# Side-chain replacements in a minibinder for a Vibrio TfoX/Sxy protein

The target is a TfoX/Sxy family DNA transformation protein from Vibrio. Its site combines helices and loops, with hydrophobic side chains among charged ones.

Target sequence: MTVDSTYSESKELLEHYQVHVDYFCKALDNAKVRSQFGCFAIYVDERPVVFLVRGEVFYRLSEEQLKSIPETSRHQLKQSLRHNRCRHQNYHRVDVDYRSEAAIKIIKDSLKSWTTKPQRIVSENRIKDMPNMRLCHERMLKKIGITTPIEMRQNTTEEIMKSLFKGDMEPILMLQLALYIEGAIKVEHWSLIPHERREELSKFINSKCHVFVN

Starting 93-residue binder: GETAEIIEKIIEKLMPFIEKNDDDGEPGEISEEDKEKLIKLLDELGEKSDSPDIKIAARIIKKALKNDFDSDFREFVLEYARDLLIFEFYKEQ

Co-folded model of the target and the binder:
């Protein structure tokens, strides 16, 4: 069994997100993309303004904007799964082309409503706050002596995976973990890792899991 | 659809065991009864779907349920499997 099959997320969906990411980062000063669980978020000045999920653009709307934008022209991002909790309650799809001046105005008006520090001042003080990372990953890394993002970046993905490798783990899982770590170090969503680098990591994982080759 | 309903049931049973807050949070334990119910749902899902992502998710959840994984690695596995199932759920919608 090769690990390539676990890397089979829809290329079309990833390309769709890339188009939106490229646009917003060009159109908005100080825009950054960050990974969110199953989607991408666009931040401006450390404030979240857009979620990209299921191939669509959802805007963070203030209470004032909710009063001024007709309900018939907006659709709240809803979680259809009871336990799939995301912090997306304030996000709505709006009937505008995301490339339009109207869309940029919506984002800028939302930014004006922020009168306090960003809700998530995601400093890179904690590993769990890096792209792709969660508390479980932070705990795994602590167990091998890596406790901060600075320490994490002092290692290659291969070095970290070598310390984490358990020998009897399924290669698919080890590759996915490697991709999470690689993206965290490079400050990007794991799905954006270039194919050539993915192949390098796949070869590295397979060399460590040669017992599990199909 | 039928597959989406099965996915929803699986996710409902998994969520209490993978929800986390901070360093003080502990993963929930999965009772033997809940493991048995999950395996049954995973088998049913695998029978009804040809999706590679569903097959991967079912396999790795079963491994997490049967193996005495380190709790943090198990949480990673279950969260990843949930992500795969969520994508499939929304494709069915």
């Amino acid at each position: 069994m090769t690990v390539d099959s676990t890397y089979s997320e829809s290329k079309e969906l990833l390309e769709h997100y890339q188009v939106h990411v490229d646009y917003f980062c060009k159109a908005l000063d100080n825009a950054k993309v960050r990974s969110q669980f199953g989607c991408f978020a666009i931040y401006v000045d450390e404030r979240p303004v857009v979620f990209l999920v299921r191939g669509e653009v959802f805007y963070r709307l203030s209470e004032e904007q909710l009063k001024s934008i007709p309900e018939t022209s907006r659709h709240q991002l809803k979680q259809s799964l009871r336990h799939n909790r995301c912090r997306h309650q304030n996000y709505h799809r709006v009937d505008v082309d995301y490339r339009s001046e109207a869309a940029i105005k919506i984002i800028k008006d939302s930014l004006k409503s922020w009168t306090t520090k960003p809700q998530r001042i995601v400093s890179e003080n904690r590993i769990k706050d890096m792209p792709n990372m969660r508390l479980c990953h932070e705990r795994m890394l602590k167990k091998i002596g890596i406790t901060t993002p600075i320490e994490m970046r002092q290692n290659t993905t291969e070095e970290i995976m070598k310390s984490l490798f358990k020998g009897d783990m399924e290669p698919i899982l080890m590759l996915q973990l490697a991709l999470y770590i690689e993206g965290a170090i490079k400050v990007e969503h794991w799905s954006l890792i270039p194919h050539e680098r993915r192949e390098e990591l796949s070869k590295f994982i397979n060399s460590k899991c040669h017992v599990f080759v199909n | 659809g039928e597959t989406a309903e099965i996915i929803e049931k699986i996710i409902e049973k998994l969520m209490p065991f993978i929800e986390k807050n901070d360093d003080d949070g502990e993963p929930g334990e999965i009772s033997e009864e809940d493991k048995e119910k999950l395996i049954k749902l995973l088998d049913e899902l695998g029978e009804k779907s040809d999706s590679p992502d569903i097959k991967i998710a079912a396999r790795i959840i079963k491994k997490a349920l049967k193996n005495d994984f380190d709790s943090d690695f198990r949480e990673f596995v279950l969260e990843y499997a949930r992500d795969l199932l969520i994508f499939e759920f929304y494709k069915e919608q």

All structures and binding outcomes here come from computation, not experiment. Each step modifies the parent, the best design so far, which changes only where stated. Residues belong to the binder unless marked as the target's.

## Step 1: F76Q/Y80F

How does F76Q/Y80F affect complex formation?

Prediction: It is strongly disfavoured. In helix 4, Phe76 lay against target His137, Met140, Leu173, Leu177 and Tyr180, and Tyr80 against target Leu173 and Gln176. The variant cannot be placed reliably, and neither replacement can be blamed alone.

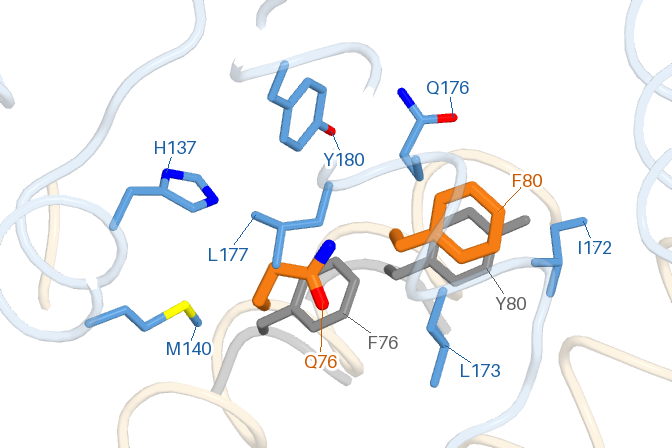
F76Q/Y80F near target Met140, Leu173 and Tyr180, with old side chains gray, new ones orange and target residues blue. Throughout, dashed lines are the polar contacts of just the one model drawn; the text goes by what most predictions agree on, which may be fewer bonds.

## Step 2: M15R

True or false: with M15R, the design binds less well than the parent.

Prediction: False; it binds about as well. Met15 in helix 1 rested on target His83, which arginine only grazes, suggesting that this contact matters little.

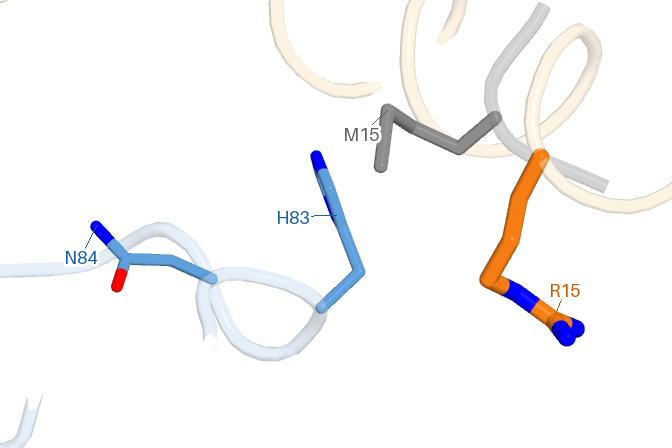
M15R beside target His83 and Asn84.

## Step 3: E79N

Does E79N favour binding or disfavour it?

Prediction: It favours binding, and joins the parent. Asn79 in helix 4 still meets target Arg134 but lacks glutamate's salt bridge to it. The contacts do not explain the gain.

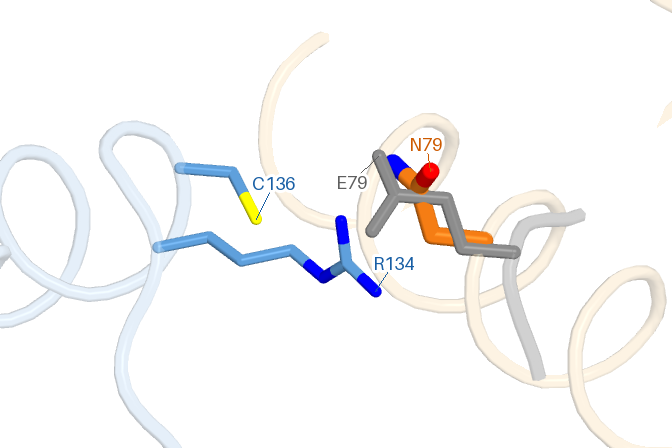
E79N beside target Arg134 and Cys136.

## Step 4: F73L

Is the effect of F73L on affinity enhancing, neutral or detrimental?

Prediction: Strongly detrimental. Leucine keeps this helix 4 position against target Met140 and Met169, but contacts elsewhere go, including Asp70's salt bridge to target Lys166. The larger ring may seat the binder better.

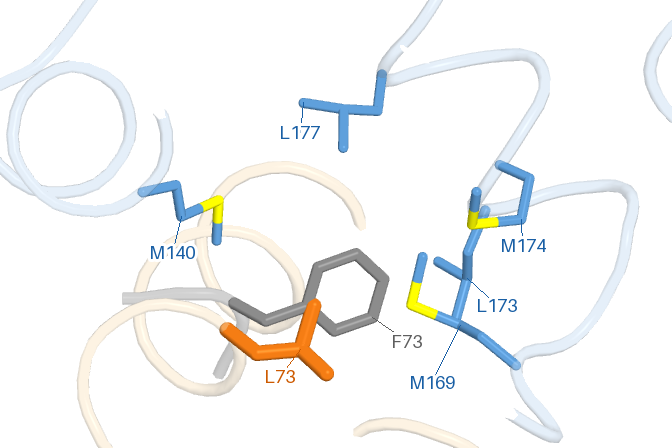
F73L near target Met140, Met169 and Leu173.

## Step 5: Y80I

Does the Y80I variant gain or lose affinity?

Prediction: It loses a great deal. Isoleucine still touches target Leu173 and Gln176 and adds target Tyr180, but tyrosine's hydrogen bond to that glutamine disappears. A branched side chain may substitute poorly for a flat ring.

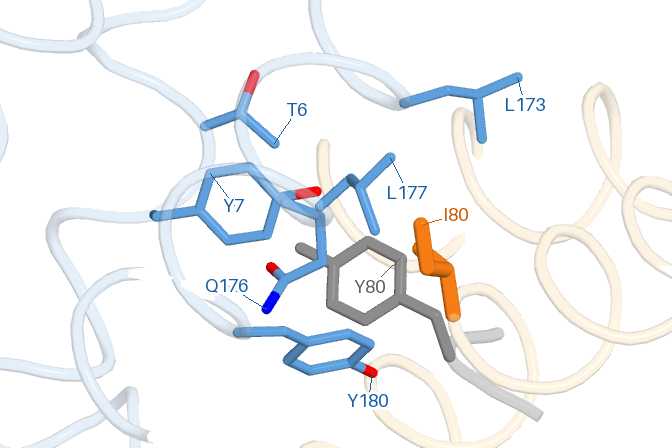
Y80I near target Leu173, Gln176 and Tyr180.

## Step 6: E19M/R59D

What does E19M/R59D do to complex formation?

Prediction: It is disfavoured. Loop residue Glu19 paired with target Arg85, and Arg59 in helix 3 with target Glu170. Neither new residue makes a lasting contact, so the lost salt bridges are a plausible cause.

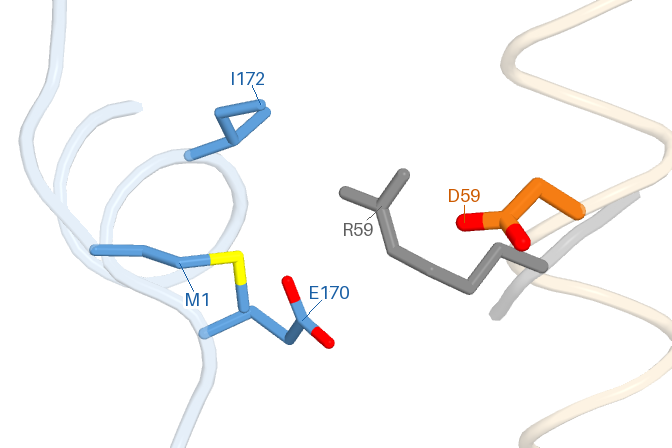
R59D near target Met1 and Glu170.

## Step 7: Y80H/F87V/Y90F

True or false: Y80H/F87V/Y90F weakens binding.

Prediction: False; binding is about the same. Along helix 4, His80 hydrogen-bonds to target Gln176 and Tyr180, Val87 retains contact with target Leu13, and Phe90 stays on target Val53 and Arg54 but loses the hydrogen bond to target Asn84. Gains and losses may cancel.

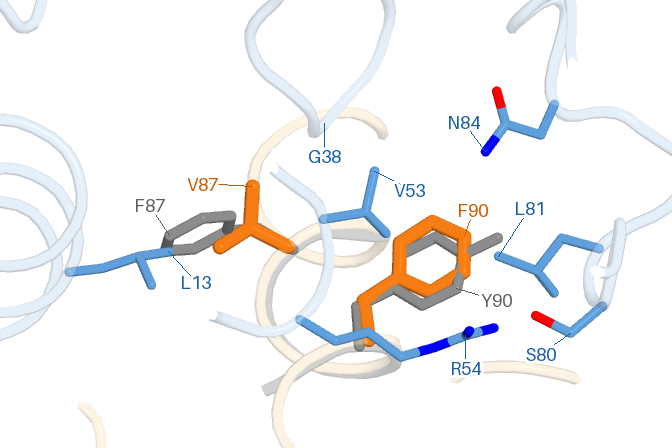
F87V/Y90F near target Leu13, Val53 and Arg54.

## Step 8: G25E/F76H/Y80F

Does G25E/F76H/Y80F favour binding or disfavour it?

Prediction: It favours binding, and all three join the parent. His76 keeps most of phenylalanine's packing while hydrogen-bonding to target His137 and the backbone of target Leu173. Phe80 gives up a hydrogen bond but reaches target Ile172; loop residue Glu25 has no stable partner.

No replacement is isolated, but Y80F also appeared in step 1, hinting that a polar ring suits position 76 better than glutamine's flexible chain.

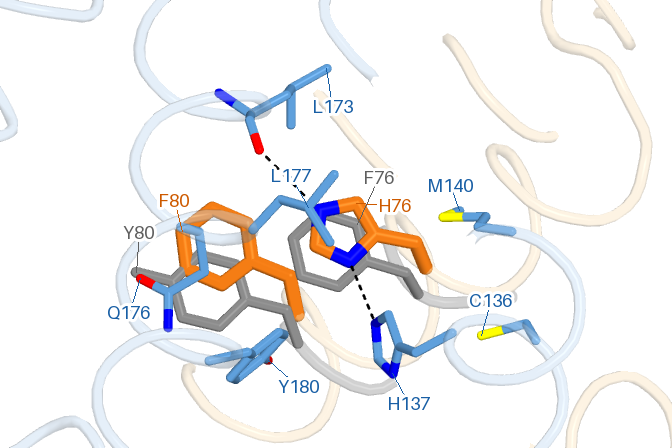
F76H/Y80F near target His137, Leu173 and Gln176.

## Step 9: D72W

Is D72W enhancing, neutral or detrimental for affinity?

Prediction: Strongly detrimental. Tryptophan preserves this helix 4 position's packing against target Cys136, Arg139 and Met140, but forfeits salt bridges to target Arg139 and Lys143. This basic patch appears to prefer an acid.

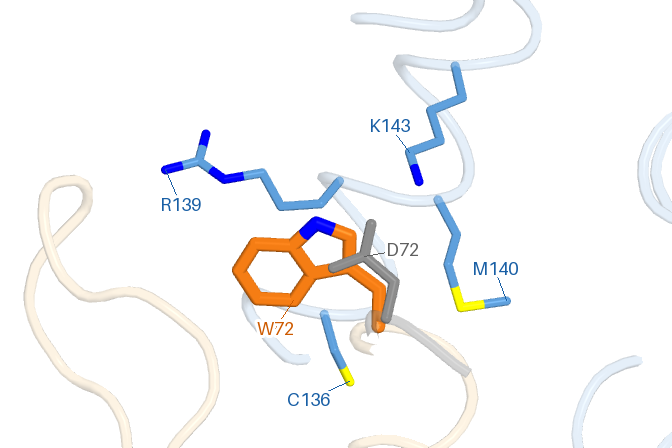
D72W beside target Arg139 and Lys143.

## Step 10: F87Q

Does the F87Q variant gain or lose affinity?

Prediction: Neither; affinity is roughly conserved. In this parent Phe87 only brushes target Gly38, and glutamine is similarly detached, so there is probably little to lose.

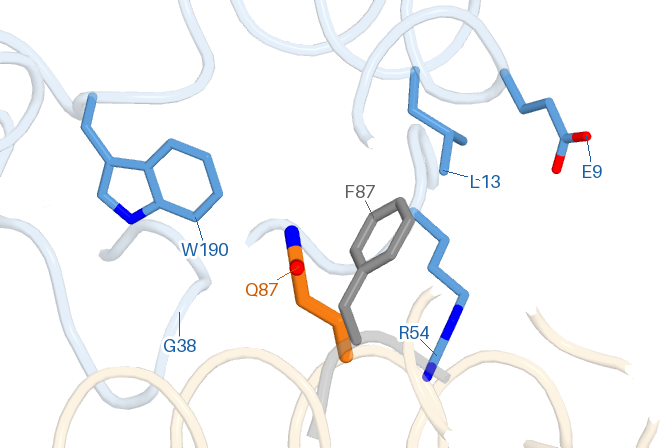
F87Q near target Gly38 and Trp190.

## Step 11: F73M/H76F/R82M

How does complex formation respond to F73M/H76F/R82M?

Prediction: It is disfavoured. Position 73 loses target Leu173 and Met174, Phe76 cannot form histidine's hydrogen bonds, and the binder shifts. These changes apparently outweigh any benefit from Met82, also in helix 4, which meets target Phe37 and removes a positive charge near target Arg134.

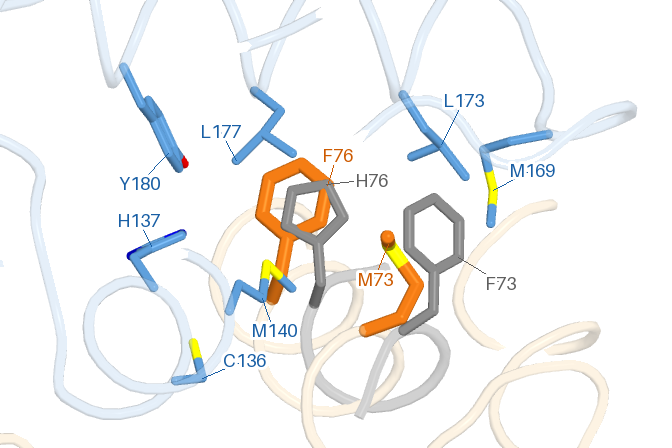
F73M/H76F near target His137, Met140 and Leu173.

## Step 12: E8V/F80E/F87Q

True or false: with E8V/F80E/F87Q, the design binds less well than the parent.

Prediction: True, and by a wide margin. Val8 in helix 1 stays on target Leu81, and Gln87 makes scant contact. Glu80 leaves target Ile172 and Gln176 and hydrogen-bonds to target Tyr180 as the binder moves. Charge beside hydrophobic residues is a likely, though unisolated, cause.

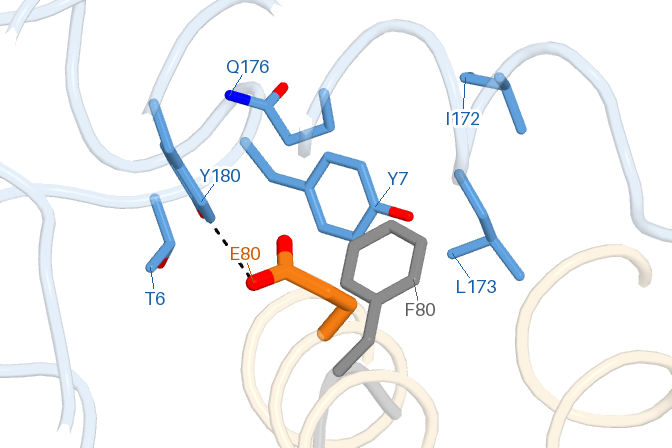
F80E near target Ile172, Leu173 and Tyr180.

## Step 13: I60V/F80T

Does I60V/F80T favour binding or disfavour it?

Prediction: It disfavours binding. Val60 in helix 3 still touches target Leu173, but Thr80 no longer reaches target Ile172. The smaller side chains probably cover this surface less fully.

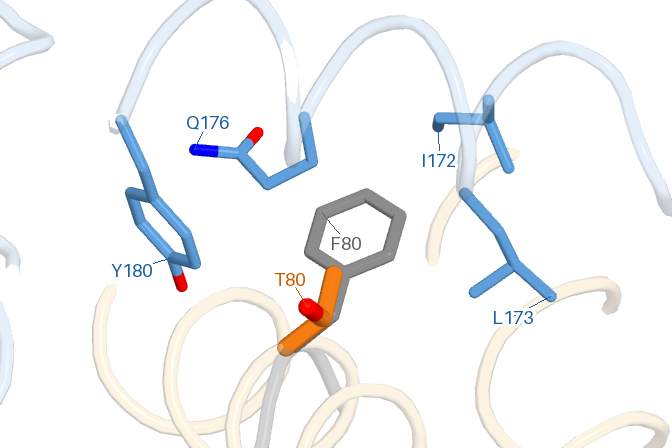
F80T near target Ile172, Leu173 and Gln176.

## Step 14: D72V/E75Y/E92Q

Is the effect of D72V/E75Y/E92Q on affinity enhancing, neutral or detrimental?

Prediction: Detrimental. Within helix 4, position 75 stays on target Cys136 and position 92 remains unengaged. Val72 loses the salt bridges to target Arg139 and Lys143, which echoes step 9 and may explain the decline.

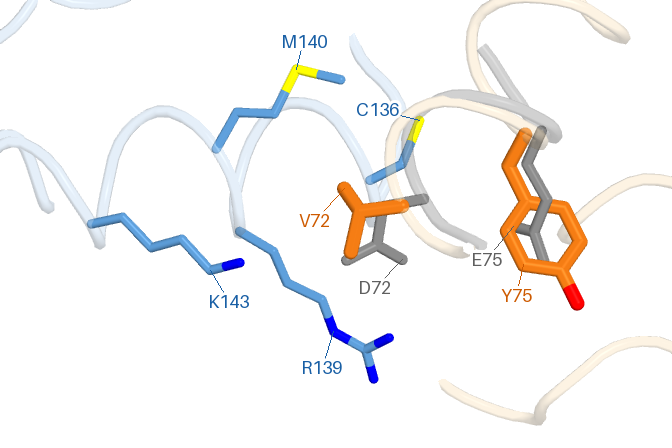
D72V/E75Y near target Cys136, Arg139 and Lys143.

## Step 15: E88H

Does the E88H variant gain or lose affinity?

Prediction: It loses affinity. Glu88 in helix 4 had no lasting contact, and histidine merely skims target Glu9. The cost may be indirect, since Phe80 leaves target Ile172 and Asp83 loses its hydrogen bond to target Tyr180.

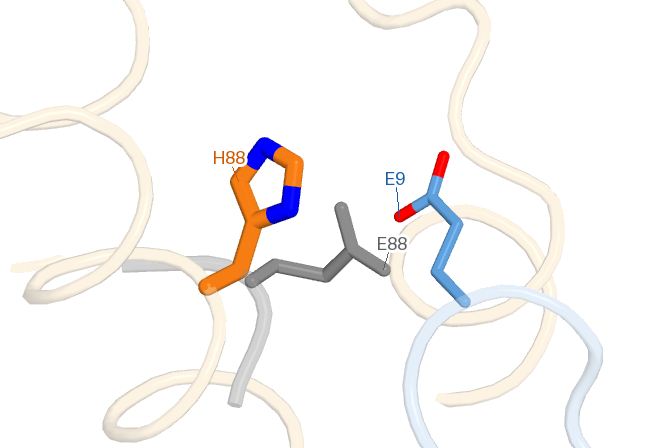
E88H beside target Glu9.

## Step 16: L42A/I86M

How does L42A/I86M affect complex formation?

Prediction: It is favoured, and both replacements join the parent. Position 42 in helix 2 stays out of contact. Met86 in helix 4 reaches target Phe37 and Leu81, where isoleucine had no steady partner, and Phe87 gains target Leu14. Methionine's length plausibly helps, though it is not tested alone.

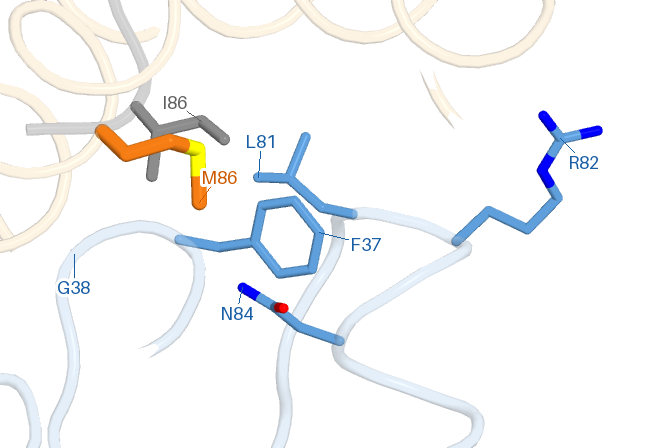
I86M near target Phe37 and Leu81.

## Step 17: I18V/F87Q

True or false: I18V/F87Q weakens binding.

Prediction: True, it binds less well. Position 18 in helix 1 has no lasting contact either way. Phe87 now nestles among target Ser10, Leu14, Gly38, His189 and Trp190; glutamine keeps only the glycine and hydrogen-bonds to target Glu9. The ring seems to have more to lose than in step 10.

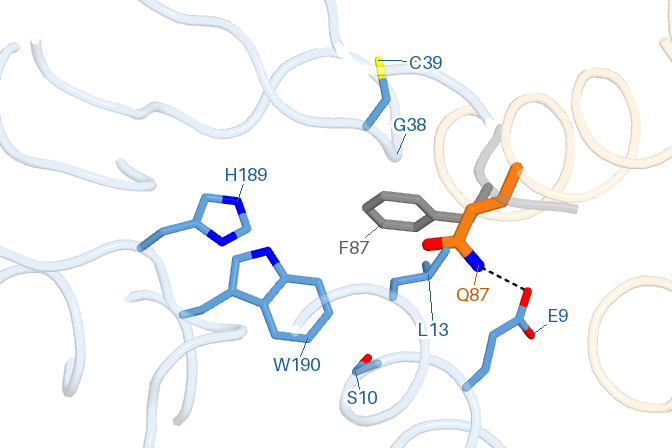
F87Q near target Glu9, Gly38 and Trp190.

## Step 18: D53I/I60L/E75V

Does D53I/I60L/E75V favour binding or disfavour it?

Prediction: It strongly disfavours binding. Ile53 in helix 3 loses aspartate's hydrogen bonds to target Ser10, and Val75 loses a salt bridge to target Arg139, while Leu60 stays on target Leu173. The missing polar contacts may be responsible.

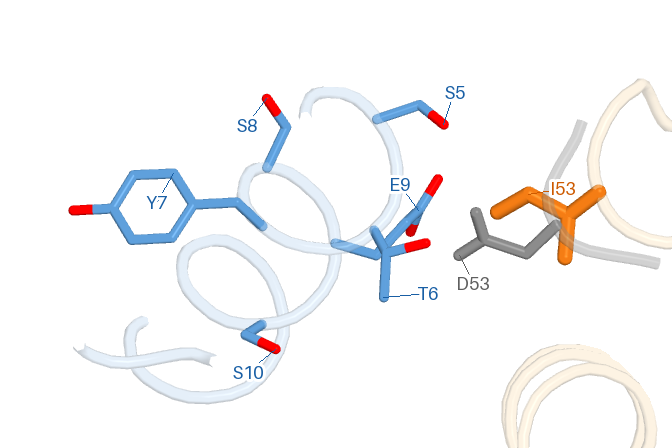
D53I near target Glu9 and Ser10.

## The resulting design

The best design carries G25E/L42A/F76H/E79N/Y80F/I86M and is predicted to bind far better than the start, with a confidently modelled interface.

Final sequence: GETAEIIEKIIEKLMPFIEKNDDDEEPGEISEEDKEKLIKLADELGEKSDSPDIKIAARIIKKALKNDFDSDFREHVLNFARDLLMFEFYKEQ

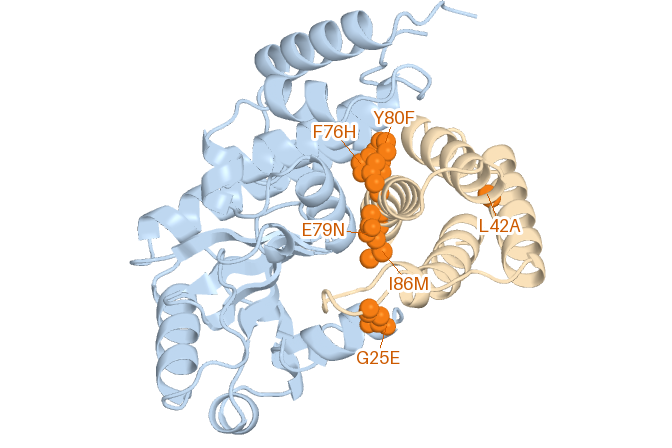
The final complex, with the target pale blue, the binder pale orange and side chains changed from the start as orange spheres.

## What this target wants

The predictions favour an interface carried by helix 4, with rings at binder positions 73, 76 and 80 covering the surface around target Met140 and Leu173. The best design uses phenylalanine, hydrogen-bonding histidine and phenylalanine, respectively. Further along, Met86 and Phe87 extend the hydrophobic packing, although Phe87's value seems to depend on its surroundings.

Around this core, they favour an acid at position 72 facing target Arg139 and Lys143, and asparagine over glutamate at 79. Combined replacements suggest, less firmly, keeping Asp53, Arg59 and Glu75. The predictions argue against non-aromatic side chains in the three ring positions, hydrophobic ones at 72, and histidine at 88.